# Reading swaps in a minibinder against a Dermabacteraceae acetyltransferase

The target is an acetyltransferase from Dermabacteraceae, or possibly one domain of it: MAQIVRAHDEHWAQVREIRLRSLSTDPQAFGATWETESTYDEARWRELLTEAAWFLALEDGTPVGVVASRHEADSPEDERELQGMWVAPENRKTGLAQRLTDAVLDWAREDGASTVALYVSPASKPAIALWESLGFTDTGERWQVDDEDPSTTWPKFARPL

The starting design is a 74-residue minibinder: MVELRLPRKPSSTAEFELDGRRFSMQAPRGLSERRPRVYMDRTDEDGNEWTAYLKLLEDEGDDRALLEVEAERQ

Predicted complex (target, then binder):
Amino acid sequence: MAQIVRAHDEHWAQVREIRLRSLSTDPQAFGATWETESTYDEARWRELLTEAAWFLALEDGTPVGVVASRHEADSPEDERELQGMWVAPENRKTGLAQRLTDAVLDWAREDGASTVALYVSPASKPAIALWESLGFTDTGERWQVDDEDPSTTWPKFARPL
Amino acid sequence: MVELRLPRKPSSTAEFELDGRRFSMQAPRGLSERRPRVYMDRTDEDGNEWTAYLKLLEDEGDDRALLEVEAERQ
Repeated sequence: MAQIVRAHDEHWAQVREIRLRSLSTDPQAFGATWETESTYDEARWRELLTEAAWFLALEDGTPVGVVASRHEADSPEDERELQGMWVAPENRKTGLAQRLTDAVLDWAREDGASTVALYVSPASKPAIALWESLGFTDTGERWQVDDEDPSTTWPKFARPL
Repeated sequence: MVELRLPRKPSSTAEFELDGRRFSMQAPRGLSERRPRVYMDRTDEDGNEWTAYLKLLEDEGDDRALLEVEAERQ
């Protein structure tokens, strides 16, 4: 049974491992790229763990799921953004995404938020269904990701705490 | 398209007119310097559905944003 843990800077290698695996396995689900993040050194990974709350699902010490959440500097004070959710394919449909999301919701409540929000690639229809099953709803806002391609938009989903 | 100052606070809206039709809204919560281009669905005074395109021109502090707004019938 996987354990959900709050990751700290000493977990940097585990975070790096699963984050890079997510970007190589499902690149369409993320705005970030494997090409960029694979160049980060240890110091940068440790810094990332201080810039957001990160959570890992560990199976016998091996990461099988990851998520992060933070208050983005120019976002509403009562909102936290969930980012980078990924569960390894062999561990899907086992409740890990819900357990990782619950960890984010608990953290966001303790951090003083009233809402958790996220942006999801429309190319990932299973991810949209997942977020709806976890209590998130489409806000009706769609972010235009590419300044030169107005057809490229990512819906914003949110849920109350 | 028009330039509008819309409130950011969740409890506040502003009414405005675009192409002879009245709308009521606040600045989208996701609109920011990081995400300066946002689309939203809106209903006009007659119940017609529109897609609003909002572009951040200037962040005027915590309460308001200056936006460029355009709307297109769905």

The site includes an acidic target loop running from E72 to D78, a loop bearing E141, and strand residues such as E79, E81, Y119 and R142 to Q144. Nothing here is measured: every structure and every effect on binding is a model's prediction.

Each trial makes one or more swaps in the reference, the best binder so far, which is initially the starting design.

## 1. D59R

Q: True or false: the D59R variant and the reference bind about equally?

A: False; the variant is predicted to bind far worse. Binder D59, on strand 5, has no lasting target contact, yet with arginine there the binder cannot be placed reliably. The contacts do not explain this.

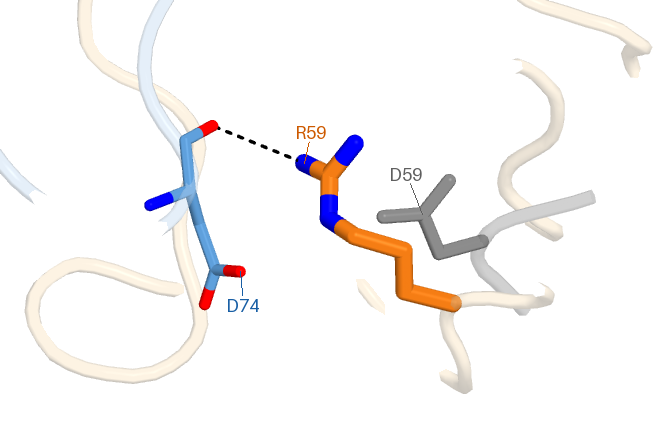
D59R near target D74, with the old side chain gray, the new one orange and target residues blue. Only one of the repeated predictions is pictured each time, with dashes for its possible hydrogen bonds; the text follows the consensus of the predictions, so the two can differ.

## 2. R29Q/D41E

Q: Is R29Q/D41E better, worse or the same for binding?

A: Far worse, by prediction. Binder loop residue R29 forms salt bridges with target D78 and E79, while binder D41, on strand 4, pairs with target R142. The variant's placement is uncertain. Glutamine removes a charge and glutamate lengthens a side chain; either could be responsible.

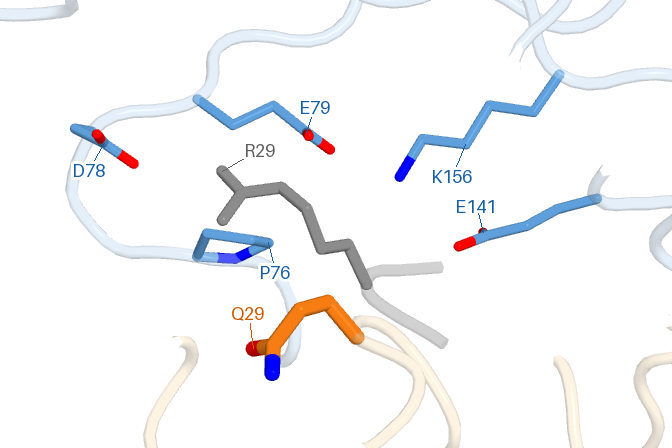
R29Q beside target P76, D78, E79, E141 and K156.

## 3. M40T

Q: Does M40T damage the interface?

A: Yes, predicted binding suffers. Binder M40, on strand 4, rests against target E141, and the variant yields no dependable complex. Short, branched threonine may lack methionine's reach.

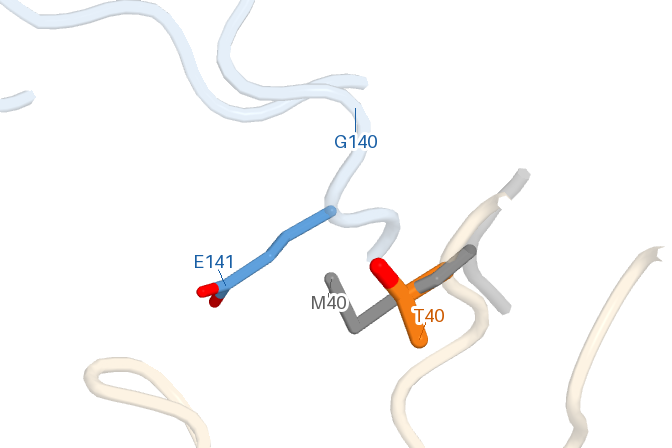
M40T with target G140 and E141.

## 4. R29Y

Q: Is R29Y affinity-enhancing, affinity-reducing or neutral?

A: Strongly affinity-reducing in the model. No clear binding arrangement emerges. Tyrosine is uncharged, so losing the salt bridges to target D78 and E79 is a plausible cause.

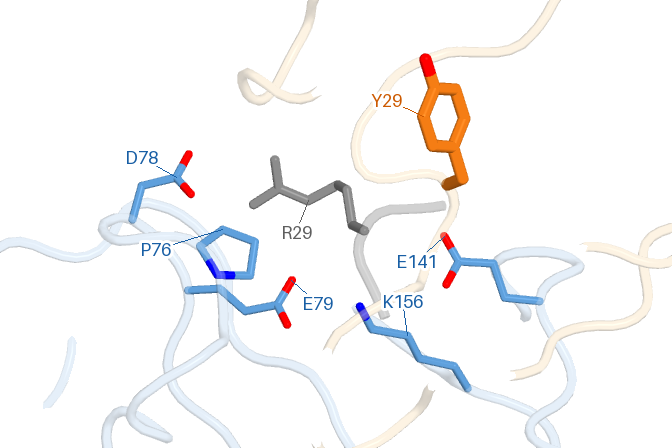
R29Y, overlaid on the earlier pose, with target P76, D78, E79, E141 and K156.

## 5. R34K

Q: True or false: R34K leaves binding about the same?

A: False; computed binding is much weaker. Binder R34, in a loop, lies against target E72 and forms a salt bridge with it. Lysine keeps the charge but gives no reliable fit, suggesting that arginine's length or broad guanidinium group also matters.

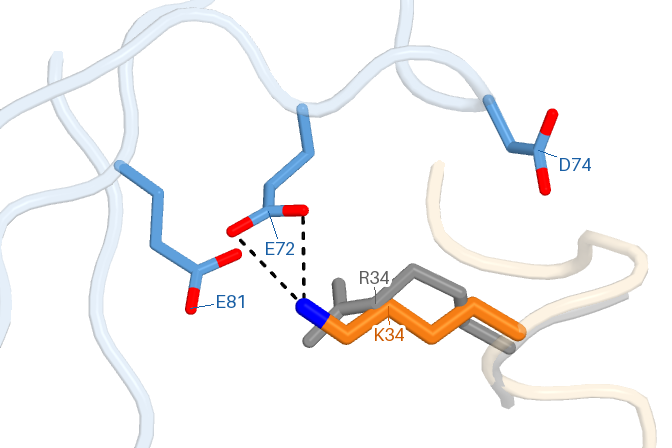
R34K among target E72, D74 and E81.

## 6. Y39V

Q: Does the Y39V variant bind better, worse or the same?

A: Far better, the model predicts. Binder Y39, on strand 4, shares a backbone hydrogen bond with target R142 and touches target R142, Q144 and T153. Valine keeps all but the Q144 contact, and binder Y53 now meets target P150. Compact, strand-favoring valine may let the binder settle more comfortably. Y39V joins the reference.

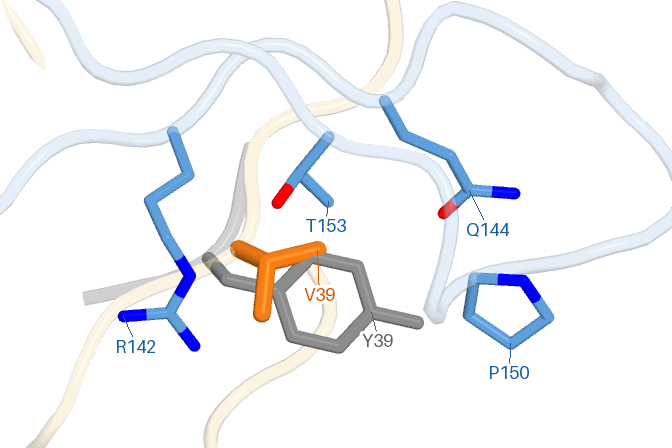
Y39V with target R142, Q144, P150 and T153.

## 7. R42A

Q: Does R42A harm the interface?

A: No, it is expected to benefit binding. Neither arginine nor alanine at this position on binder strand 4 touches the target consistently, so the contacts offer no explanation. The reference now carries Y39V/R42A.

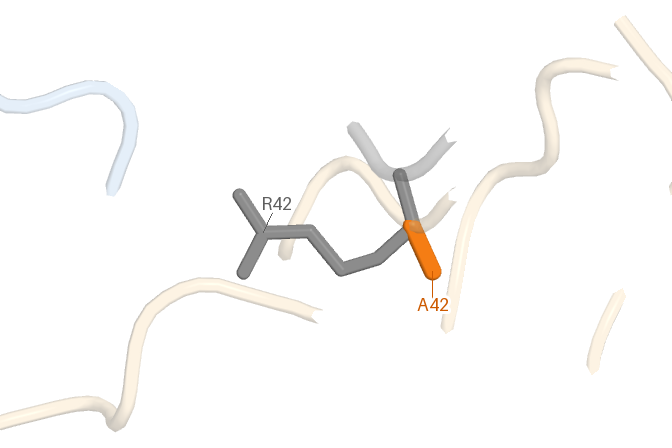
R42A, with no target residue near enough to draw.

## 8. R8E/R34P

Q: How would you classify R8E/R34P: affinity-enhancing, affinity-reducing or neutral?

A: Sharply affinity-reducing, as modelled. Binder loop residue R8 hydrogen-bonds to the backbone of target D74 and leans on target P76, while binder R34 pairs with target E72. The variant has no trustworthy placement. Glutamate may be repelled by the acidic loop, and proline removes a charge while constraining the backbone, but their effects cannot be separated.

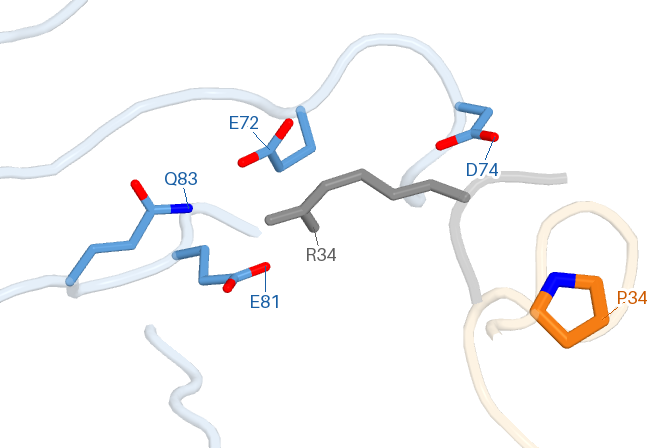
R34P, overlaid on the earlier pose, with target E72, D74, E81 and Q83.

## 9. R8L/Q26Y

Q: True or false: R8L/Q26Y binds about as well as the reference?

A: False; it is predicted to bind worse. Leucine loses binder R8's contacts with target D74 and P76. Binder Q26, on strand 3, only grazes target T139, and tyrosine holds no contact. The lost hydrogen bond to D74 may contribute, though neither swap is tested alone.

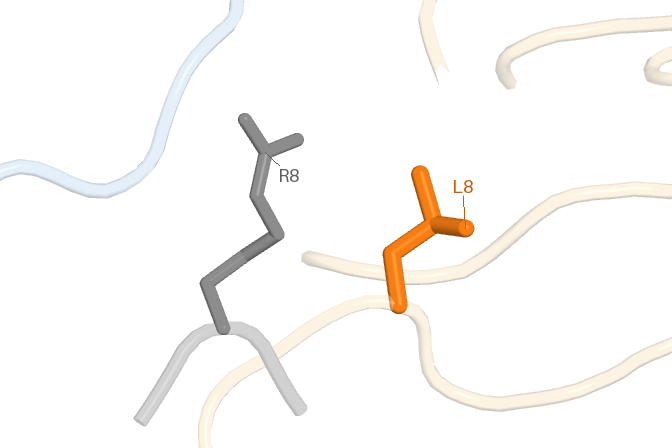
R8L, with the old binder overlaid on the new pose and no target residue near enough to draw.

## 10. R35G

Q: Is R35G better, worse or the same as the reference?

A: Far worse in predicted binding. Binder loop residue R35 forms a salt bridge with target E81 and lies against target Y119 and W143. With glycine, no convincing complex appears, probably because charge pairing and aromatic packing vanish together.

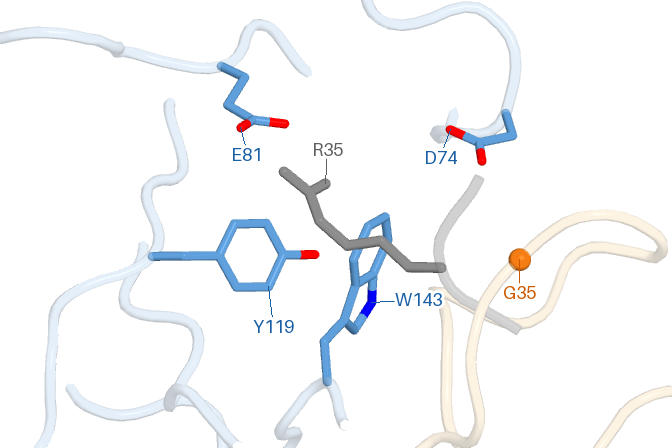
R35G with target D74, E81, Y119 and W143.

## 11. V38L

Q: Can you tell whether V38L damages the interface?

A: It appears not to; modelled binding holds. Binder V38, on strand 4, touches target E141, and leucine also reaches target R142. Binder Q26 and E33 gain hydrogen bonds to the target backbone at T139 and A73 respectively, while binder S32 shifts from target D74 to S75. Extra contacts need not mean improvement, and the reference keeps valine.

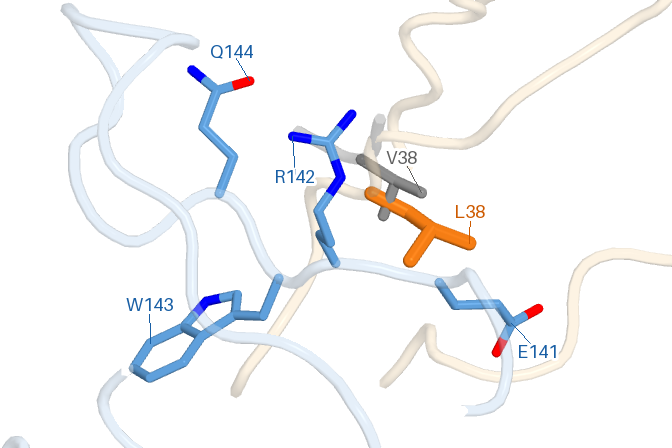
V38L alongside target E141, R142, W143 and Q144.

## 12. R29W

Q: Does R29W enhance affinity, reduce it or leave it unchanged?

A: It greatly reduces predicted affinity. Tryptophan keeps the backbone hydrogen bond to target E141 and presses against target P76, E79 and K156, but the salt bridges to target D78 and E79 disappear. New hydrogen bonds from binder Q26 and L31 do not compensate. Positive charge seems important here, despite the like charge of target K156 nearby.

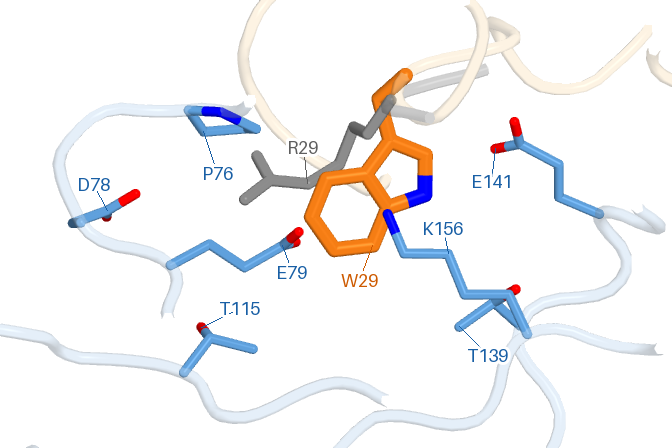
R29W amid target P76, D78, E79, T115, T139, E141 and K156.

## 13. G30K

Q: True or false: the G30K variant matches the reference in binding?

A: False; it is computed to bind far worse. Binder loop residue G30 hydrogen-bonds through its backbone to target E141, and lysine leaves the binder's position unresolved. The loop may need glycine's small size or unusual backbone angles.

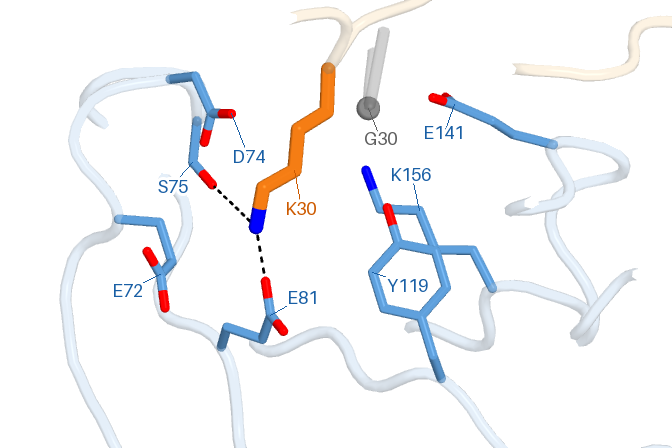
G30K with target E72, D74, S75, E81, Y119, E141 and K156.

## 14. R34D/V39W

Q: Is binding better, worse or the same with R34D/V39W?

A: Much worse, by prediction, with no reliable complex. Aspartate puts a negative charge where binder R34 pairs with acidic target E72. Tryptophan adds bulk where binder V39 fits against target R142 and T153. Repulsion, crowding or both could be responsible.

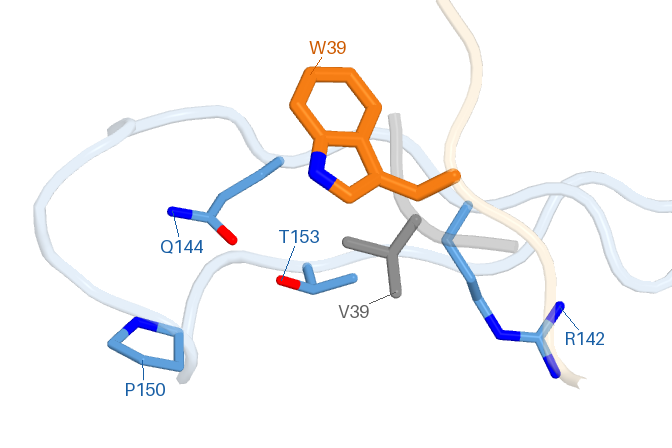
V39W beside target R142, Q144, P150 and T153.

## 15. R8W/R34N

Q: Does R8W/R34N damage the interface?

A: Yes, binding is expected to suffer. Binder W8 lies along target D74, S75 and P76 but lacks arginine's hydrogen bond. Binder N34 merely brushes target E72, without the salt bridge. Either loss could account for the decline.

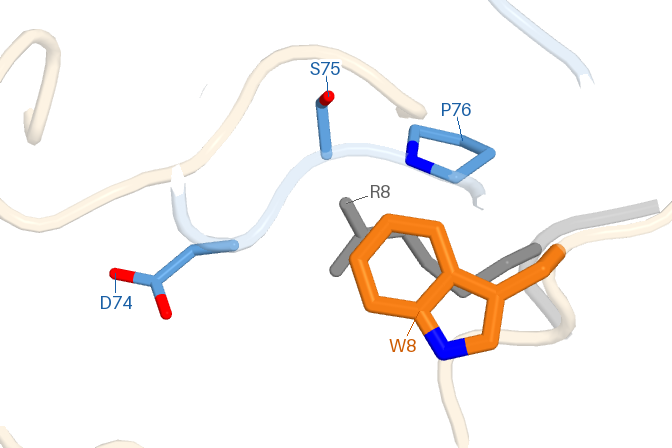
R8W with target D74, S75 and P76.

## 16. P10G/D59R

Q: Is P10G/D59R affinity-enhancing, affinity-reducing or neutral?

A: Affinity-enhancing in the model. Binder loop residue P10 hardly reaches target D78, whereas glycine hydrogen-bonds to it through the backbone. Binder R59 rests on target D74, a contact D59 lacks. Binder R8 gains hydrogen bonds to the backbone of target S75 and E77, and binder K9 meets target D78.

Glycine may free the loop to follow the target's surface. D59R alone fares far worse in trial 1, on the starting design, so its effect seems to depend on context. Neither swap earns sole credit, and both are kept.

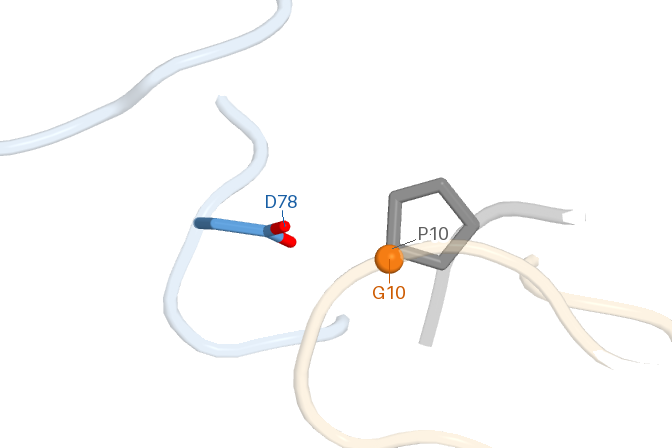
P10G next to target D78.

## What this target wants

The best design carries P10G/Y39V/R42A/D59R and is predicted to bind far better than the start, with a confidently modelled interface: MVELRLPRKGSSTAEFELDGRRFSMQAPRGLSERRPRVVMDATDEDGNEWTAYLKLLEREGDDRALLEVEAERQ

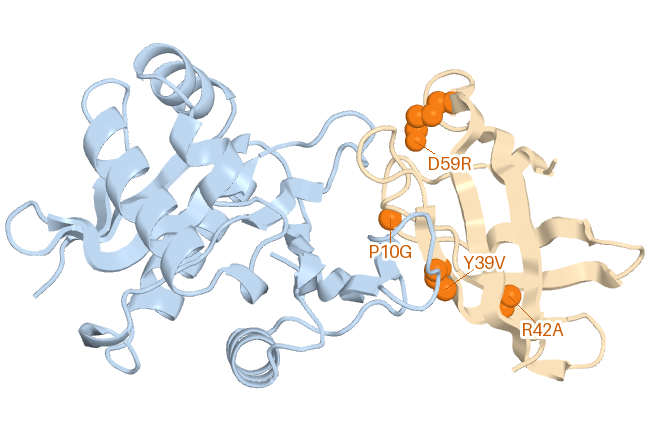
The whole final complex, with the target pale blue, the binder pale orange and side chains that differ from the start as orange spheres.

The predictions favor arginines facing the target's acidic residues: binder R29 at target D78 and E79, R34 at target E72, and R35 at target E81 and its aromatic neighbors. Binder R37 pairs with target D147, though no trial tests it. Binder R8 hydrogen-bonds to the acidic loop's backbone, and R59 touches that loop in the design that also carries G10.

They also favor glycine at binder positions 30 and, alongside R59, 10, where the backbone makes the contact. On strand 4, binder R37 and V39 pair backbones with target Q144 and R142. That strand does best with compact valine at 39, valine or leucine at 38, methionine at 40 and alanine at 42, while binder D41 supplies an acidic partner for target R142.

The predictions argue against trading interface arginines for neutral or acidic residues, or even for lysine at binder position 34. They likewise disfavor lysine at 30, threonine at 40 and, probably, large aromatic side chains at 39.